The target is an SCP2 domain-containing protein from Gammaproteobacteria, possibly a single domain of the full protein.

Target sequence: MSVEKIFEKLEQSFNAEAAQGLDLVFQFNIEDDKTYHLVINDGTCKLHEGAHDDPSVTLIMNSETLEEVVSGETDGMQAFMAGQLRAEGDMMLATKLGDLFKMG

The binder is an antibody Fv, starting from: VH: EVQLQESGPSLVKPSQTLSLTCSVTGDLKNNKTWSWIRKFPGNKLEYMGYILKGGYTDYHPSLKSRISITRDTSKNQHYLQLSSVTTEDTATYYCANLSQFYWGEGTLVTVSA VL: DIVLTQSPATLSVTPGDSVSLSCRASQSVGVFLHWYQQKSHESPRLLIKYAAFLESGIPSRFSGSGSGTDFTLSINSVETEDFGMYFCQQLLFDPITFGGGTKLEIK

Predicted complex (target, then binder):
Amino acid sequence: MSVEKIFEKLEQSFNAEAAQGLDLVFQFNIEDDKTYHLVINDGTCKLHEGAHDDPSVTLIMNSETLEEVVSGETDGMQAFMAGQLRAEGDMMLATKLGDLFKMG
Amino acid sequence: EVQLQESGPSLVKPSQTLSLTCSVTGDLKNNKTWSWIRKFPGNKLEYMGYILKGGYTDYHPSLKSRISITRDTSKNQHYLQLSSVTTEDTATYYCANLSQFYWGEGTLVTVSA
Amino acid sequence: DIVLTQSPATLSVTPGDSVSLSCRASQSVGVFLHWYQQKSHESPRLLIKYAAFLESGIPSRFSGSGSGTDFTLSINSVETEDFGMYFCQQLLFDPITFGGGTKLEIK
């Protein structure tokens, strides 16, 4: 599955109610592909290609890990503990991804 | 470096509203999340809630009916209001950024008749 | 709420002793657990982040281990400046919670 299709699946899992009032940017550095960022703005979610100037959180992983986490085949916490997924920035906000997106 | 300083009255009467200010100075670029924590007599810490740069708030469920966290970005200040206080609200109150590990010095607030 | 249970509540030691402090979570918090020291009249000071990573400026006699539900803070050769309160804090689940603390005191 292409990285772009994986992000389409992620966007389709977005919980707009959980995102009410939020203004967040999640950056994804996909090690074997490109950098992407998701802009969460008051109940909406939009993917952009490229790095953002001021992301709330940067997540670093390869495309295989991204697919496994978005599909629910691998738990995001387990990927983080195994070193397959790394995170930088505001970790309180990083842990909110599970509320904003229903993986699986 | 970031510095946080709590200020406000040290004595509040029961049933009144406790109001505190957190003043933030220094490099604010990576400071997006601002929390309030309190320490009770007996050294128990309780997370109270946070406010994000955009104004979003999240509160501890046990305080949700009584707490308000607000901010004034022009002054780099964050505010805690806790209504209907009792003597059980006597504590040292801290503002903090728990993601970047910055803590204020703390301010003791005593609730007494 | 995630309950963090710290043991022992009080630990009395002589300077030079090596000690371990326990923090147990009521469910897995992965590695999202931090250790703080708090001396009298001071704010909490971060020692260990993400279970095992020593904060810059903290003496190497401090170390952390564990993941999931069982975590340990170790102090090799306790020094007089190490006496005070130690708290664990989890960051994975809302609300954020703290352990009840361990008091490290001179014997």
């Amino acid at each position: 599955m292409s990285v772009e299709k994986i992000f389409e699946k992620l966007e389709q899992s977005f919980n707009a109610e959980a995102a009410q009032g939020l203004d967040l940017v999640f950056q994804f550095n996909i090690e074997d592909d490109k950098t992407y960022h998701l802009v969460i703005n008051d109940g909406t979610c939009k993917l952009h290609e490229g790095a953002h100037d001021d992301p709330s959180v940067t997540l670093i992983m390869n495309s295989e890990t991204l697919e496994e986490v978005v599909s629910g085949e691998t738990d995001g916490m387990q990927a983080f503990m195994a070193g397959q997924l790394r995170a930088e920035g505001d970790m309180m906000l990083a842990t909110k991804l599970g509320d904003l997106f229903k993986m699986g | 470096e970031v510095q946080l300083q709590e200020s406000g009255p040290s004595l509040v009467k029961p049933s009144q509203t406790l109001s505190l200010t957190c003043s933030v100075t220094g490099d604010l670029k990576n400071n997006k999340t601002w929390s309030w924590i309190r320490k009770f007599p007996g050294n128990k810490l309780e997370y109270m809630g946070y406010i994000l740069k955009g104004g979003y708030t999240d509160y501890h469920p046990s305080l949700k009916s009584r707490i308000s966290i607000t901010r004034d970005t022009s002054k780099n200040q964050h505010y805690l209001q806790l209504s209907s206080v009792t003597t059980e609200d006597t504590a040292t109150y801290y503002c903090a950024n728990l993601s970047q590990f910055y803590w204020g010095e703390g301010t003791l607030v005593t609730v007494s008749a | 709420d995630i309950v963090l249970t710290q043991s022992p509540a009080t630990l009395s030691v002589t300077p030079g002793d090596s000690v371990s402090l326990s923090c147990r979570a009521s469910q897995s918090v992965g590695v999202f657990l931090h250790w703080y020291q708090q001396k009298s009249h001071e704010s909490p000071r971060l020692l260990i982040k993400y279970a095992a990573f020593l904060e810059s400026g903290i003496p190497s006699r401090f170390s952390g281990s564990g993941s999931g539900t069982d975590f340990t803070l170790s102090i090799n050769s306790v020094e007089t400046e190490d006496f005070g309160m130690y708290f664990c804090q989890q960051l994975l689940f809302d609300p954020i919670t703290f352990g009840g603390g361990t008091k490290l005191e001179i014997k």

The site combines a methionine-rich helical surface (Met77, Phe80, Met81, Met91, Met92, Leu93, Thr95 and Lys96) with loops carrying Gly21, Leu22, Asp54, Ser56, Gly89 and Asp90. Target residues have no prefix, while H: and L: mark the antibody's heavy and light chains, each numbered sequentially rather than by an antibody scheme. Every structure here is computed, and every statement about binding is a prediction from a modelled interface, not a measurement.

In the starting model, H:Tyr50, L:Leu91 and L:Ile96 gather around Met92, H:Thr33 and H:Ser99 hydrogen-bond to Asp90, and H:Lys32 forms a salt bridge with Asp54. Each variant is compared with its parent, the best design so far, and only an improvement is carried forward.

With L:V31I, the predicted association with the target seems to hold. This CDR-L1 valine only grazes Phe80 and Met81, whereas the larger isoleucine rests against Phe80. The closer contact brings no clear benefit, so the parent stays.

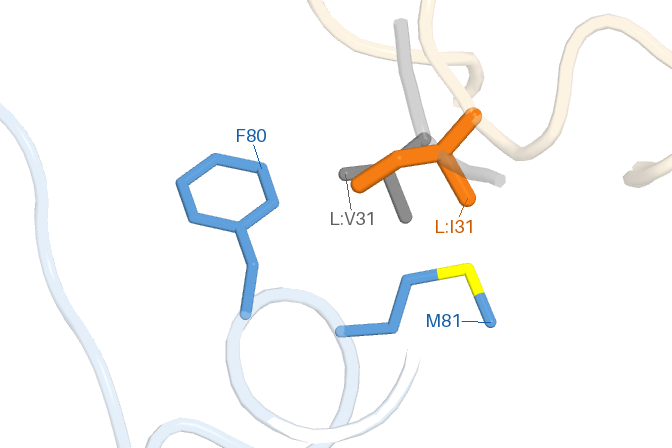
L:V31I beside Phe80 and Met81, with the old side chain gray, the new one orange and target residues blue. These views use one predicted model apiece and draw its polar contacts as dashes; the text counts only contacts that most of the models share.

With H:Y56L, the model suggests the binder may well bind far less avidly. The CDR-H2 tyrosine lies against Gly21 and Leu22, and the leucine variant cannot be placed reliably. A flat ring probably covers the exposed backbone around a glycine better than a branched side chain does.

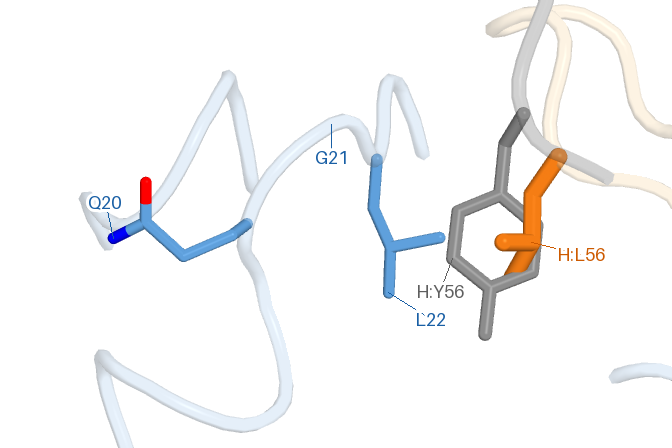
H:Y56L near the target's Gln20, Gly21 and Leu22.

Applied to this binder, H:Y56Q is predicted to be detrimental to binding. Glutamine offers polarity in place of the ring covering Gly21 and Leu22, and again no dependable structure emerges. Hydrogen-bonding ability alone apparently cannot replace the tyrosine, which stays.

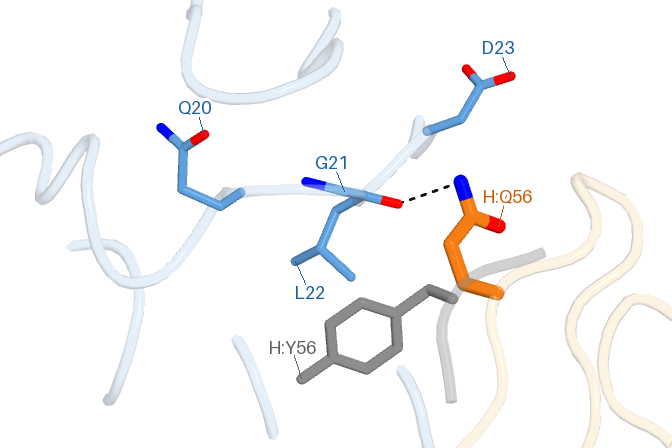
H:Y56Q alongside target residues Gln20 to Asp23.

The computed binding call for H:S99H is a large loss. The CDR-H3 serine sits against Asp90 and hydrogen-bonds to both that residue and the Met92 backbone. The histidine variant's arrangement is uncertain, but an imidazole ring is probably too bulky for this spot.

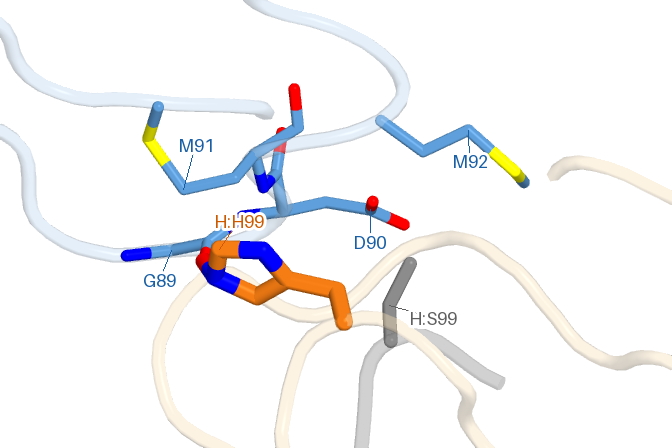
H:S99H with the target's Gly89, Asp90, Met91 and Met92.

Upon H:Q100N, the complex is predicted to form more readily. This CDR-H3 residue only brushes Gly89 before and after, so its own contacts do not explain the gain. Elsewhere, H:Asn30 now meets Gly89 and the H:Lys32 backbone hydrogen-bonds to Asp90, suggesting that the shorter amide lets CDR-H1 settle closer. This variant becomes the parent.

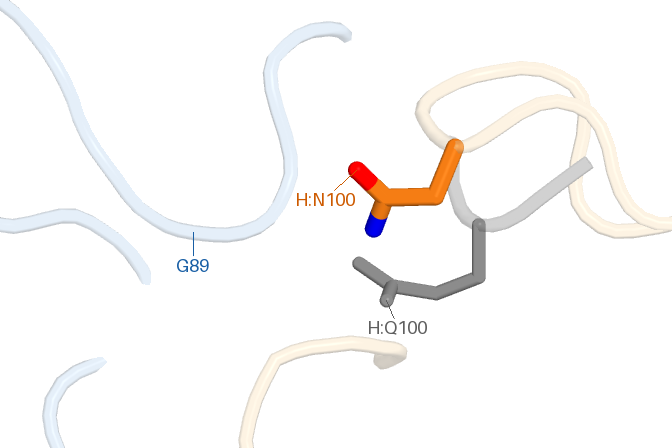
H:Q100N next to the target's Gly89.

With H:L52G, the modelled association seems to deteriorate sharply. The CDR-H2 leucine makes a hydrophobic contact with Leu93, and without it the binder finds no well-defined position. Glycine removes that nonpolar surface and may also loosen the loop.

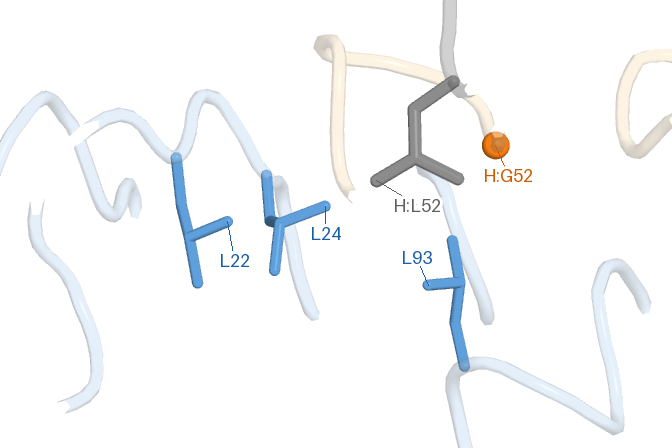
H:L52G among the target's Leu22, Leu24 and Leu93.

With L:L92M, the binder may well bind less avidly, according to the prediction. The CDR-L3 leucine touches Met77 and Thr95, while methionine keeps only Met77. Both are hydrophobic, so leucine's branched shape is the likely advantage.

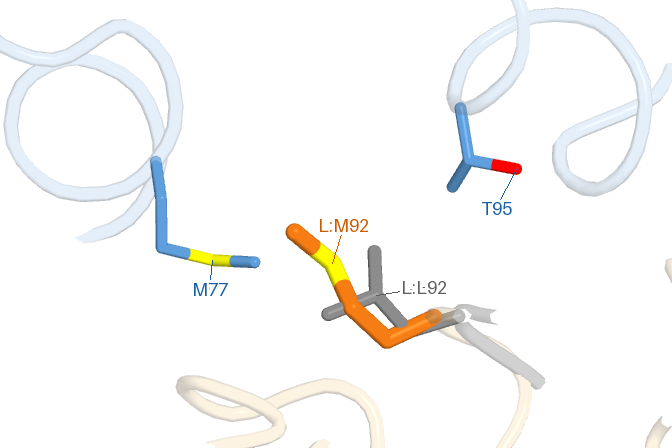
L:L92M beside the target's Met77 and Thr95.

Applied to the parent, H:Y50Q is predicted to be highly detrimental to binding. The CDR-H2 tyrosine presses against Met92, and the glutamine variant yields no trustworthy structure. Aromatic rings pair well with methionine sulfur, an interaction that a flexible amide would be unlikely to replace.

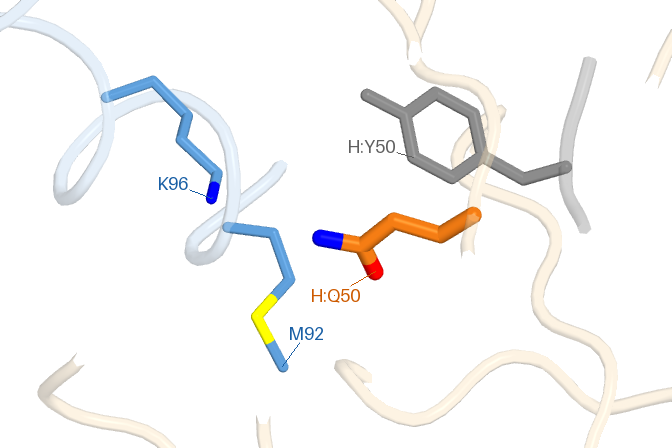
H:Y50Q with the target's Met92 and Lys96.

The predicted binding call for H:S99G is a gain. Glycine gives up the serine's hydrogen bonds and only skims Asp90, Met91 and Met92. In exchange, H:Asn30 forms a backbone-to-backbone hydrogen bond with Asp90, and H:Thr33 closes against Asp90 and Leu93, although L:Phe32 loses Phe80. Together with the histidine result, this suggests that room matters more here than the serine's bonds. The mutation is carried forward.

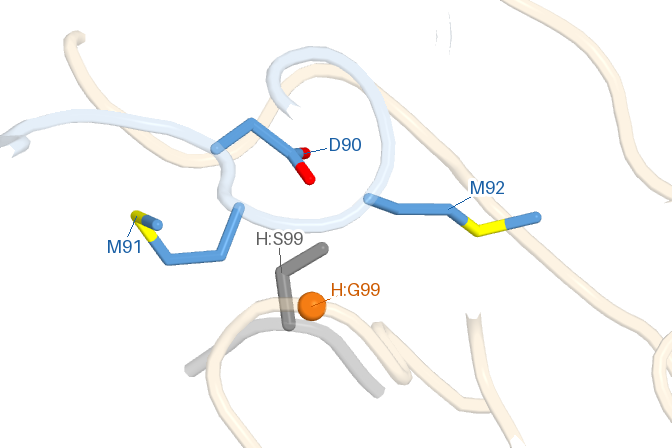
H:S99G near the target's Asp90, Met91 and Met92.

Upon H:T33S, the complex is expected to form more readily. Serine preserves this CDR-H1 position's backbone and side-chain hydrogen bonds to Asp90, along with its Met92 contact. Packing against Asp90 and Leu93 disappears, as does the contact between L:Ile96 and Met92. These losses do not explain the improvement, though dropping the methyl group may ease crowding. This variant is the new parent.

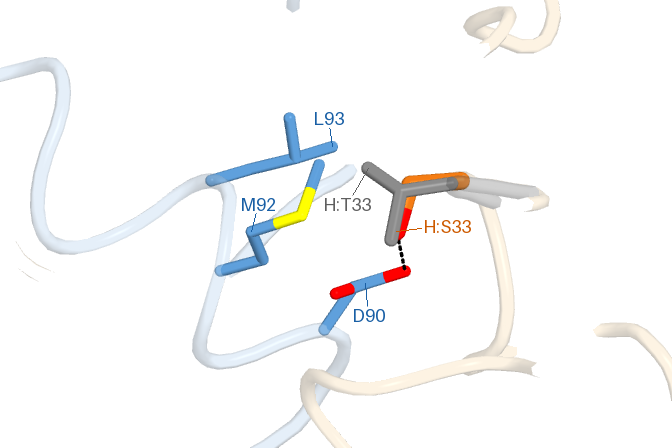
H:T33S with the target's Asp90, Met92 and Leu93.

With H:S35I, the computed association seems to hold. The CDR-H1 serine scarcely reaches Met92, while isoleucine makes a fuller nonpolar contact. The cost of fitting a larger side chain may cancel that benefit, and the parent keeps serine.

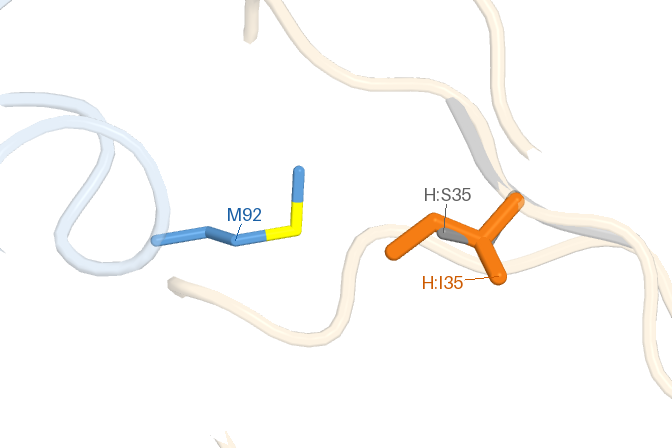
H:S35I next to the target's Met92.

With L:V31I/A51I, the model suggests the binder may well bind more avidly. In this parent L:Val31 contacts Met77 and Met81, and isoleucine adds Phe80, covering more of the hydrophobic patch. The CDR-L2 residue L:Ala51 has no lasting target contact, and neither does its replacement. L:V31I alone was neutral in the starting design, so the gain could reflect L:A51I, the pairing or the changed heavy chain. Both mutations join the parent.

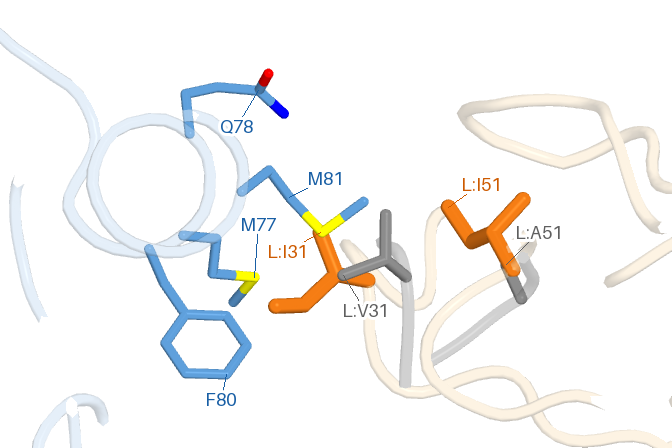
L:V31I/A51I with the target's Met77, Gln78, Phe80 and Met81.

Applied to this binder, L:F32Y is predicted to weaken binding. Either ring at this CDR-L1 position contacts Met77 and Thr95, but with tyrosine, L:Leu92 loses its hold on Met77. The added hydroxyl may disturb a largely nonpolar cluster, and phenylalanine stays.

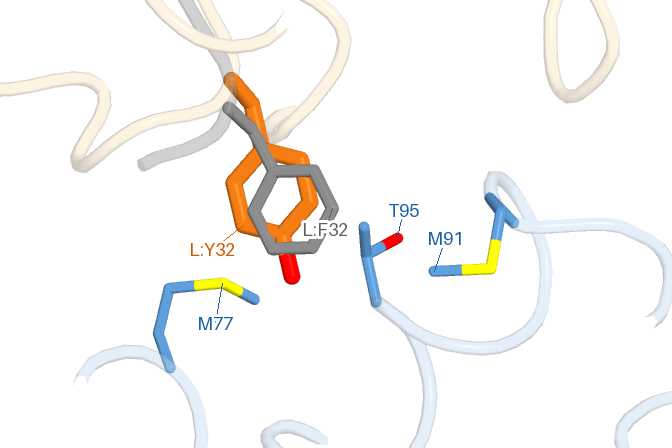
L:F32Y among the target's Met77, Met91 and Thr95.

The modelled binding call for L:F53E is no change. The CDR-L2 phenylalanine leans on Met81, whereas glutamate makes no persistent contact. That interaction therefore appears dispensable, but without an improvement the parent remains.

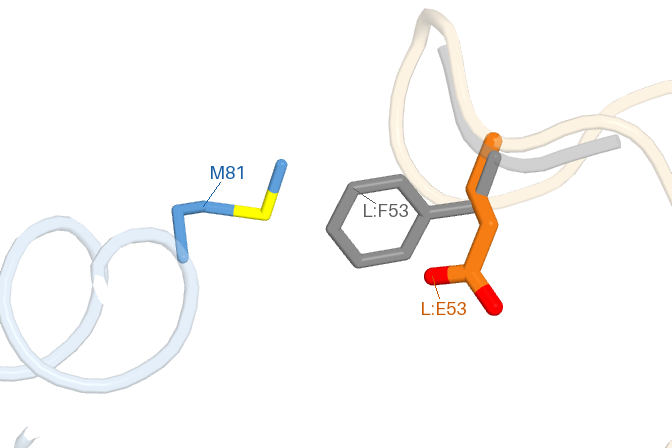
L:F53E beside the target's Met81.

Upon H:Y56L, now made in the current parent, the complex is predicted to form less readily. Leucine retains the tyrosine's contacts with Gly21 and Leu22, while H:Lys32 gains Leu93 and L:Leu92 gains Thr95. The penalty is milder than in the starting design, and the contacts alone do not account for it. The broad aromatic face probably still fits better, and tyrosine is kept.

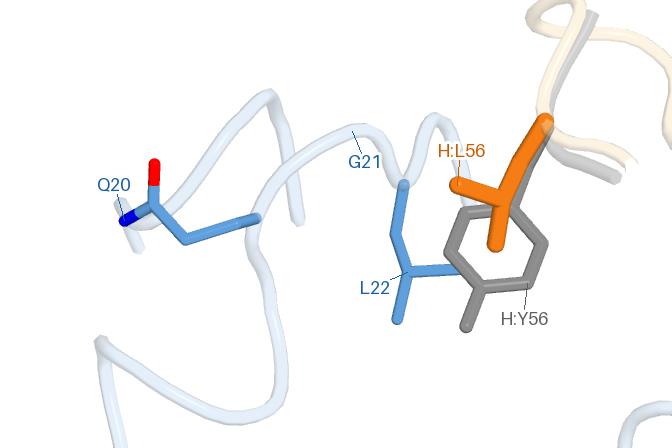
H:Y56L alongside the target's Gln20, Gly21 and Leu22.

With H:N97R, the predicted association seems to deteriorate greatly. The CDR-H3 asparagine hydrogen-bonds to Asp90, and the arginine variant cannot be positioned with confidence. Although arginine could in principle form a salt bridge with the aspartate, it is probably too long for these close quarters.

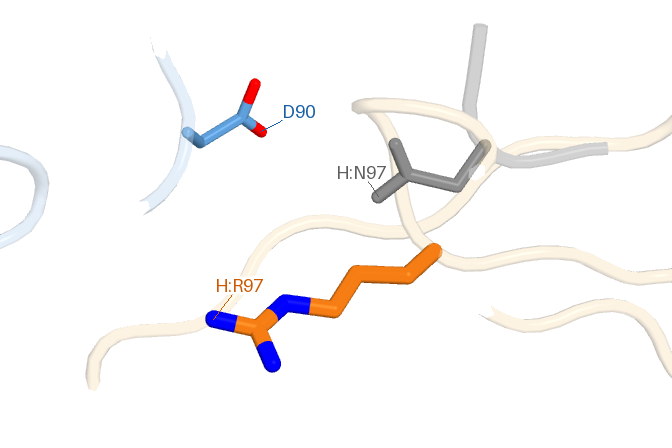
H:N97R near the target's Asp90.

The best design carries H:T33S/S99G/Q100N and L:V31I/A51I. It is predicted to bind far better than the starting antibody, and its interface is modelled with confidence.

Final sequence: VH: EVQLQESGPSLVKPSQTLSLTCSVTGDLKNNKSWSWIRKFPGNKLEYMGYILKGGYTDYHPSLKSRISITRDTSKNQHYLQLSSVTTEDTATYYCANLGNFYWGEGTLVTVSA VL: DIVLTQSPATLSVTPGDSVSLSCRASQSVGIFLHWYQQKSHESPRLLIKYIAFLESGIPSRFSGSGSGTDFTLSINSVETEDFGMYFCQQLLFDPITFGGGTKLEIK

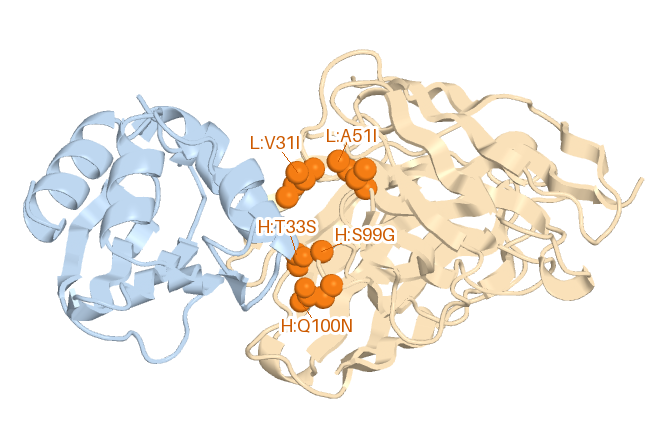
The whole final complex, with the target pale blue, the binder pale orange and side chains that differ from the start as orange spheres.

The predictions favor a binder that approaches Gly89 and Asp90 closely with compact residues. H:Ser33, H:Asn97 and the backbones of H:Asn30 and H:Lys32 hydrogen-bond to Asp90, H:Asn100 bonds to the Gly89 backbone in the final model, and H:Gly99 appears to leave room for them.

Around this polar center, they favor hydrophobic side chains of particular shapes: aromatic H:Tyr50 and aliphatic L:Leu91 on Met92, H:Leu52 on Leu93, and the H:Tyr56 ring over Gly21 and Leu22. L:Ile31, L:Phe32 and L:Leu92 cover the patch around Met77. Salt bridges from H:Lys32 and H:Lys53 to Asp54, and from L:Asp94 to Lys96, add charge complementarity, though no variant tests them.

The changes to avoid, on these predictions, are bulky residues near Asp90 even when positively charged, loss of the CDR-H2 rings or leucine, a hydroxyl on L:Phe32, and methionine in place of L:Leu92. Fit appears to matter more on this surface than simply adding contacts.